Q: What is the target, and where is its site?

A: It is a gammaproteobacterial protein containing a co-chaperone DjlA N-terminal domain. The site is a largely helical, hydrophobic patch bordered by charged residues. Every structure and binding outcome here is computed, not measured.

Q: The target sequence is: MIASSLKSILKIFDERPSSDKEVQDLFNETVLMTLSRATSVDSNIHPVEVGIARQIVEELTGQDVTDRDIRVASSSAIYEVGSLSRYLNAVSSSLSLDRKLELVNGLAKVINADERITEREVFFFNMVVSDLNLRASDLCGLSQTQSF

The starting binder, 68 residues long, is: SDEEAAELKSLLRRALKLSEKKGYPKEDIEEVRSLVKRVNKMLDDPDSDPDDIAKDVDSVMKIQLENN

Predicted starting complex, target first:
Amino acid sequence: MIASSLKSILKIFDERPSSDKEVQDLFNETVLMTLSRATSVDSNIHPVEVGIARQIVEELTGQDVTDRDIRVASSSAIYEVGSLSRYLNAVSSSLSLDRKLELVNGLAKVINADERITEREVFFFNMVVSDLNLRASDLCGLSQTQSF
Amino acid sequence: SDEEAAELKSLLRRALKLSEKKGYPKEDIEEVRSLVKRVNKMLDDPDSDPDDIAKDVDSVMKIQLENN
């Protein structure tokens, strides 16, 4: 985990050539970092959100993860909101529109998991969308499946 | 594991070289150098606490994010 985060940051800032595997690895780290942080945005970790985050991380990345892995990731200093925002903005040019939309759709599912959406969760969602340089037109399909 | 430790040492050396190449403030380059030296020492010490290693690596990554 810790080595993979450092490797991802070096790939972004050192301008190394990206293979399909390297892009997938960056996406996998981004999914884990973002969805794990979403479970702790409102100061309380919700077991339902942790379970949904774990499931969606597995669906998007193909990696086996546990609820504990989500909780550990959500408490990492590198995943704090300010640092995550800088990372998301930096990785944005390396992710395709389809990948960004997969991430945002997964995030919406985590936030909506307990049928109560807080102001902090809305702010976090909008921050992720902005950092990934997504336009409102890019989100049209998501609005038909999510209430925000 | 010995393979994971070697990979981390290599990544930290790259982080220090990047800080010098990109011209971070002198204080930040010195902090990265100090953190890399400290982590390398802890990786060679079987009694070291993995949480201390992770904390120092997190500090290196924060300096990188703040300067890029």

How do they meet?

A: Binder helices 1 and 3 cover target Leu6, Ile9, Leu10 and Phe13. Each mutant edits the reference, meaning the best binder so far.

Q: Rate Gln64 to Ile as positive, negative or null for affinity.

A: Null, most likely. In helix 3, Ile keeps Gln's contact with target Ile9 and adds Phe13, while binder Val57 gains target Leu6. The extra hydrophobic contact brings no clear benefit.

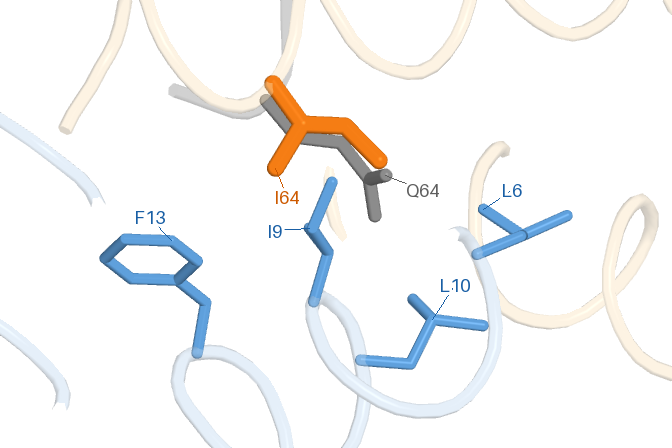
Gln64 to Ile near target Ile9 and Phe13, with the old side chain gray, the new orange and target residues blue. These views use one predicted model apiece and draw its polar contacts as dashes; some don't hold up in repeat predictions, and the text doesn't count them.

Q: Does the mutant with Glu7 to Arg, Asp58 to Glu and Leu65 to Met hold the target more tightly?

A: Seemingly not; its predicted grip loosens greatly, with no reliable placement. Binder Glu7 and Asp58 only graze the target, whereas Leu65 nestles against target Ile9, Phe13, Arg86 and Tyr87. Flexible Met may fit worse there, but the edits are not separated.

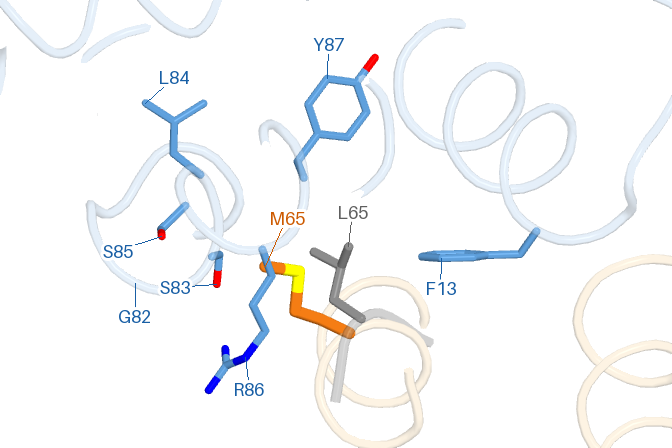
Leu65 to Met, overlaid on the reference's pose, near target Phe13, Arg86 and Tyr87.

Q: Any binding penalty from Lys21 to Val?

A: None predicted, and no bonus either. Helix 1 loses a salt bridge to target Asp14, while binder Asp58 gains contact with target Ile78. That bridge appears dispensable.

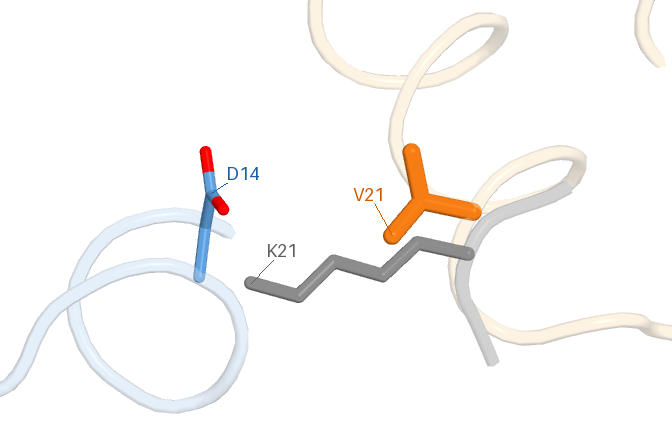
Lys21 to Val near target Asp14.

Q: With Arg14 to Gln, Gln64 to Ile and Glu66 to Tyr, would the binder hold more firmly?

A: Yes, more firmly in the model, and this becomes the reference. Gln14 still touches target Leu10, trading a salt bridge with target Asp14 for hydrogen bonds to Asp14 and Glu15. Tyr66 lies against target Arg86, which Glu only brushed. Ile64 again adds target Phe13 but was neutral alone, suggesting the other edits contribute.

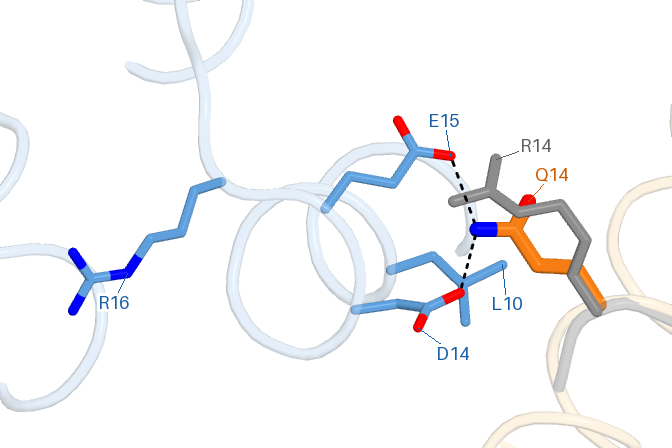
Arg14 to Gln near target Leu10, Asp14 and Glu15.

Q: Evaluate Asp58 to Ser, Tyr66 to His and Asn68 to Phe against the reference.

A: The mutant probably underperforms by far, finding no dependable pose. In the reference, Asp58 hydrogen-bonds to target Ser76, Tyr66 meets Arg86, and terminal Asn68 touches Phe13. Shorter Ser and smaller His may not preserve their contacts.

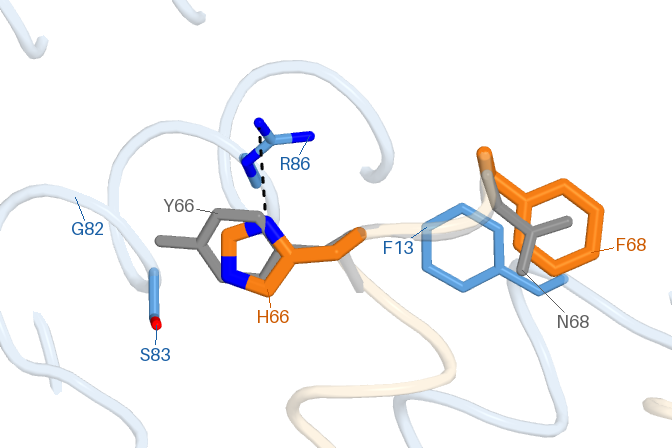
Asn68 to Phe and Tyr66 to His near target Phe13, Ser83 and Arg86.

Q: Are Gln14 to Trp, Ile64 to Trp and Tyr66 to His positive, negative or null for affinity?

A: Strongly negative, most likely, and the docking is uncertain. Bulky Trp could crowd target Leu10 at binder position 14, or Ile9 and Phe13 at position 64. His66 also recurs, though never alone.

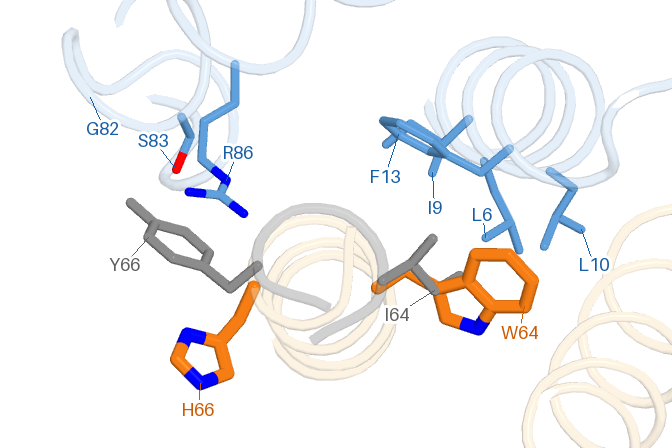
Ile64 to Trp and Tyr66 to His near target Ile9, Phe13 and Arg86.

Q: Does Gln14 to Glu tighten the hold?

A: Seemingly not; the predicted grip stays similar. Glu loses the hydrogen bonds to target Asp14 and Glu15, as like charges might, and scarcely reaches Leu10. Those bonds seem inessential.

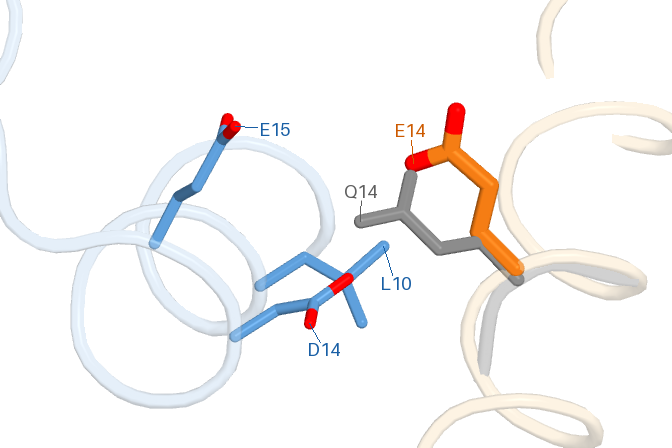
Gln14 to Glu near target Leu10, Asp14 and Glu15.

Q: Any penalty from Leu18 to Tyr, Val57 to Tyr and Asn68 to Ile?

A: Yes, a large predicted penalty, with no trustworthy pose. Binder Leu18 rests on target Phe13 and Asp14, Val57 on Ile2 and Leu6, and Asn68 on Phe13. Tyrosine may be too large for spaces that compact side chains fill.

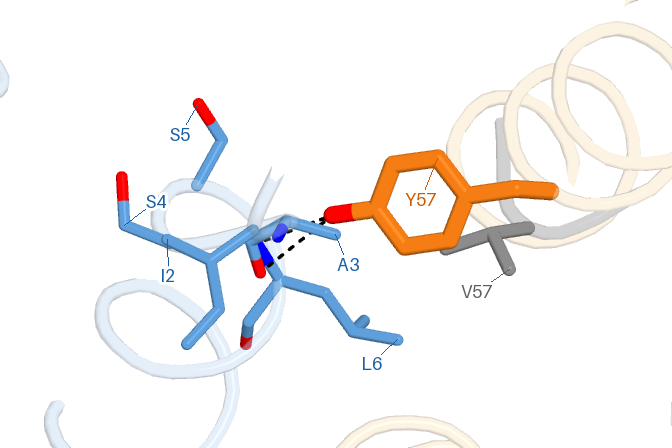
Val57 to Tyr near target Ile2 and Leu6.

Q: Would Gln14 to Leu, Lys21 to His and Leu65 to Gln give a firmer hold?

A: No, a far weaker one is predicted, without a settled pose. Earlier mutants tolerate losing polar contacts at binder positions 14 and 21. Suspicion therefore falls on polar Gln replacing Leu65 among target Ile9, Phe13, Ile78 and Tyr87.

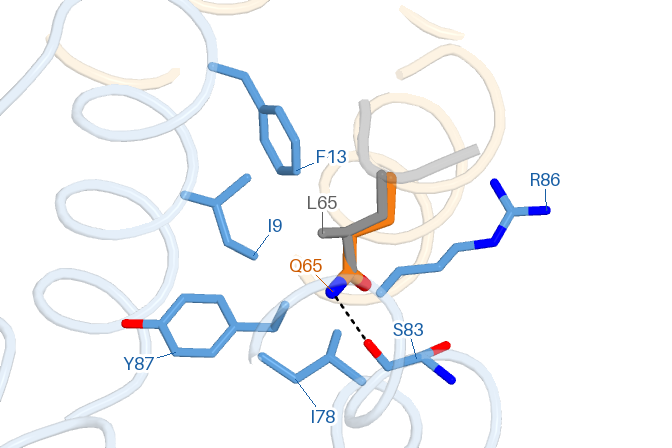
Leu65 to Gln near target Ile9, Phe13, Ile78 and Tyr87.

Q: How does Glu31 to Lys compare with the reference?

A: It probably outperforms it, and is carried forward. This helix 2 position has no lasting target contact before or after the charge reversal, so contacts do not explain the gain.

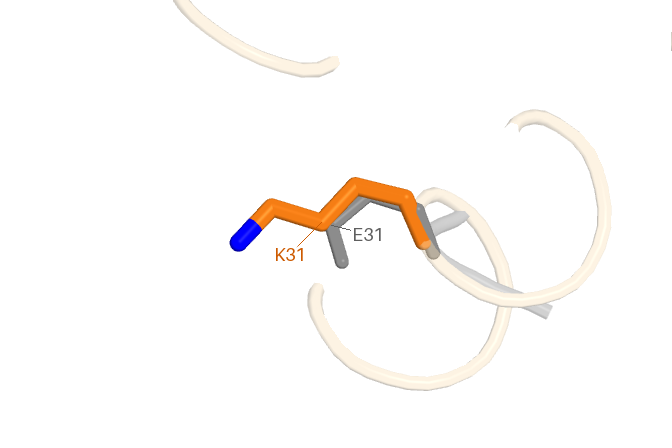
Glu31 to Lys, with no target residue close enough to draw.

Q: Rate Lys62 to Leu for affinity.

A: Null, most likely. Helix 3 exchanges a salt bridge to target Glu80 for hydrophobic contact with Ile78, and binder Leu65 loses target Ser83. The changes may cancel.

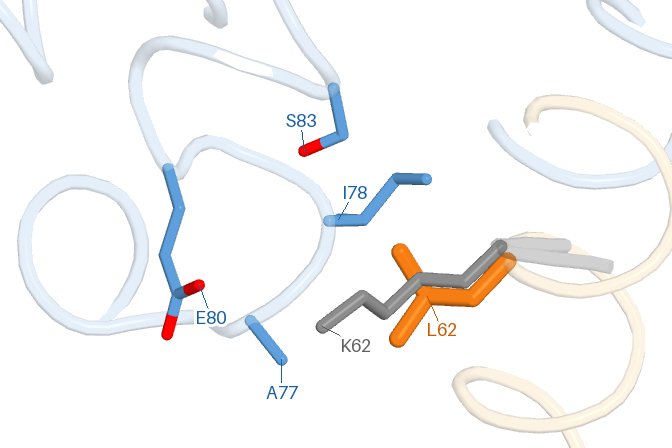
Lys62 to Leu near target Ile78 and Glu80.

Q: Do Met61 to His, Tyr66 to Met and Asn68 to Gln strengthen the grip?

A: Seemingly not; it loosens sharply in the prediction, and no convincing pose emerges. Binder Met61 sits among target Ser5, Leu6, Ile9 and Ile78, surroundings that may suit polar His poorly. The edits facing target Arg86 and Phe13 could also matter.

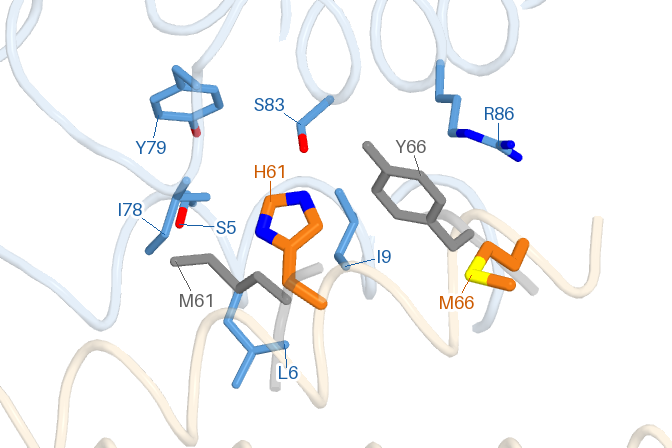
Met61 to His and Tyr66 to Met near target Leu6, Ile9, Ile78 and Arg86.

Q: Any penalty from Asp58 to Glu, Met61 to Tyr and Lys62 to Leu?

A: None; it's a predicted bonus, giving a new reference. Longer Glu58 keeps the hydrogen bond to target Ser76 and reaches Ile2 and Ile78. Tyr61 retains target Ser5, Ile9 and Ile78 but leaves Leu6, and Leu62 again trades Glu80 for Ile78. Binder Leu65 releases target Ile9 and Ile78 while gaining a backbone hydrogen bond to Arg86. The edited residues enclosing Ile78 together may explain the gain, since Leu62 alone was neutral.

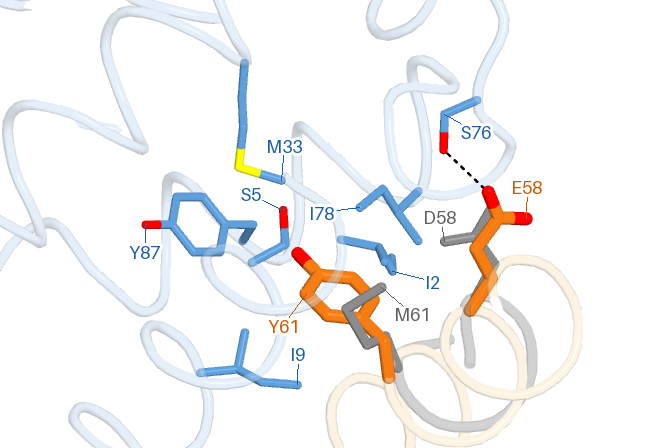
Met61 to Tyr and Asp58 to Glu near target Ile2, Ile9, Ser76 and Ile78.

Q: With Leu11 to Met, Gln14 to Phe and Tyr61 to Val, would the binder hold more firmly?

A: No, much less firmly, the model suggests. Met11 loses target Ala3, Phe14 touches target Asp14 without hydrogen bonding, and binder Leu18 and Lys21 both lose that aspartate. Val61 swaps target Ser5 for Leu6 and may underfill the space Tyr occupied. No single cause is isolated.

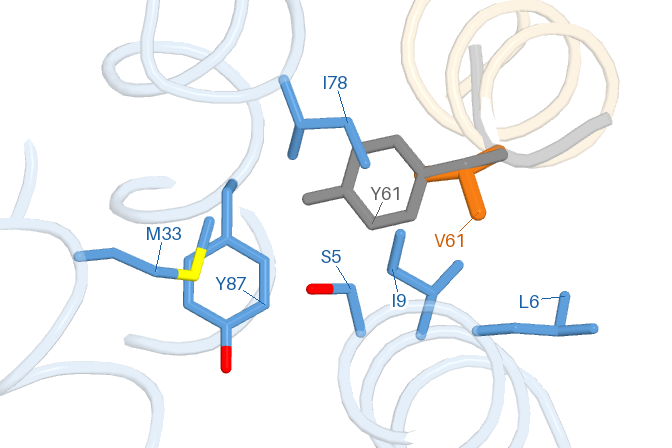
Tyr61 to Val near target Ser5, Leu6, Ile9 and Ile78.

Q: Evaluate Asn40 to Thr against the reference.

A: It probably matches it. Neither polar side chain at this helix 2 position steadily touches the target.

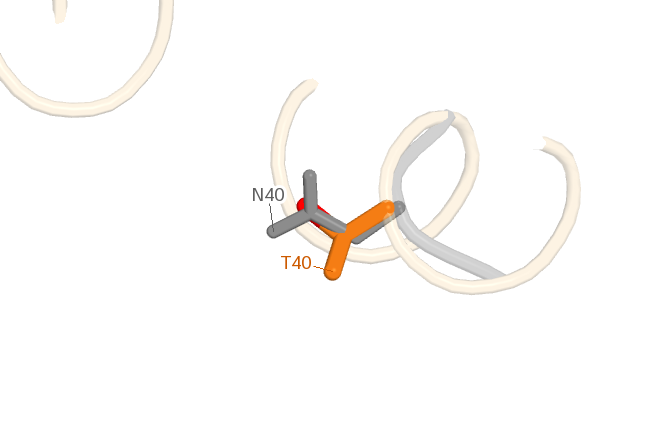
Asn40 to Thr, with no target residue close enough to draw.

Q: Rate Val39 to Ile, Asn40 to Thr and Asp51 to Glu for affinity.

A: Null, most likely. These conservative edits in helices 2 and 3 lie off the interface. Binder Leu11 loses target Ala3 and Leu12 loses Leu6, without evident cost.

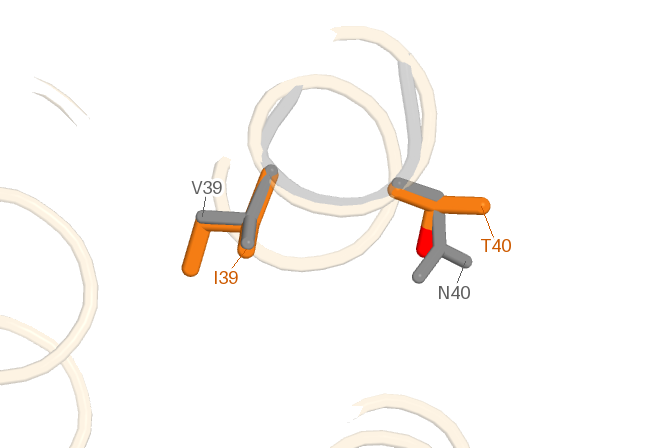
Val39 to Ile and Asn40 to Thr, with no target residue close enough to draw.

Q: Which design is best overall?

A: The one carrying Gln14, Lys31, Glu58, Tyr61, Leu62, Ile64 and Tyr66. It is predicted to bind far better than the start, with a confidently modelled interface.

Its sequence is: SDEEAAELKSLLRQALKLSEKKGYPKEDIEKVRSLVKRVNKMLDDPDSDPDDIAKDVESVYLIILYNN

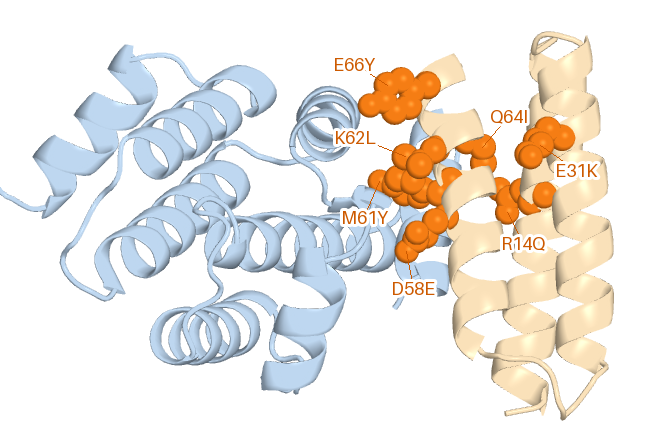
The final complex, target pale blue and binder pale orange, with side chains that differ from the start as orange spheres.

Q: What does this target want from a binder?

A: The predictions favor compact hydrophobic side chains at binder positions 11, 18, 57 and 65, covering target Leu6, Leu10, Phe13 and Tyr87. They also favor Glu58, Tyr61 and Leu62 together around target Ile78, Tyr66 against Arg86 in combination with Gln14 and Ile64, and Lys31 for unexplained reasons. Salt bridges from binder positions 21 and 62 seem optional.

They disfavor added bulk at binder positions 14, 18, 57 and 64, His or Val at 61, and replacing Leu65, Tyr66 or Asn68, though each warning rests on combined edits.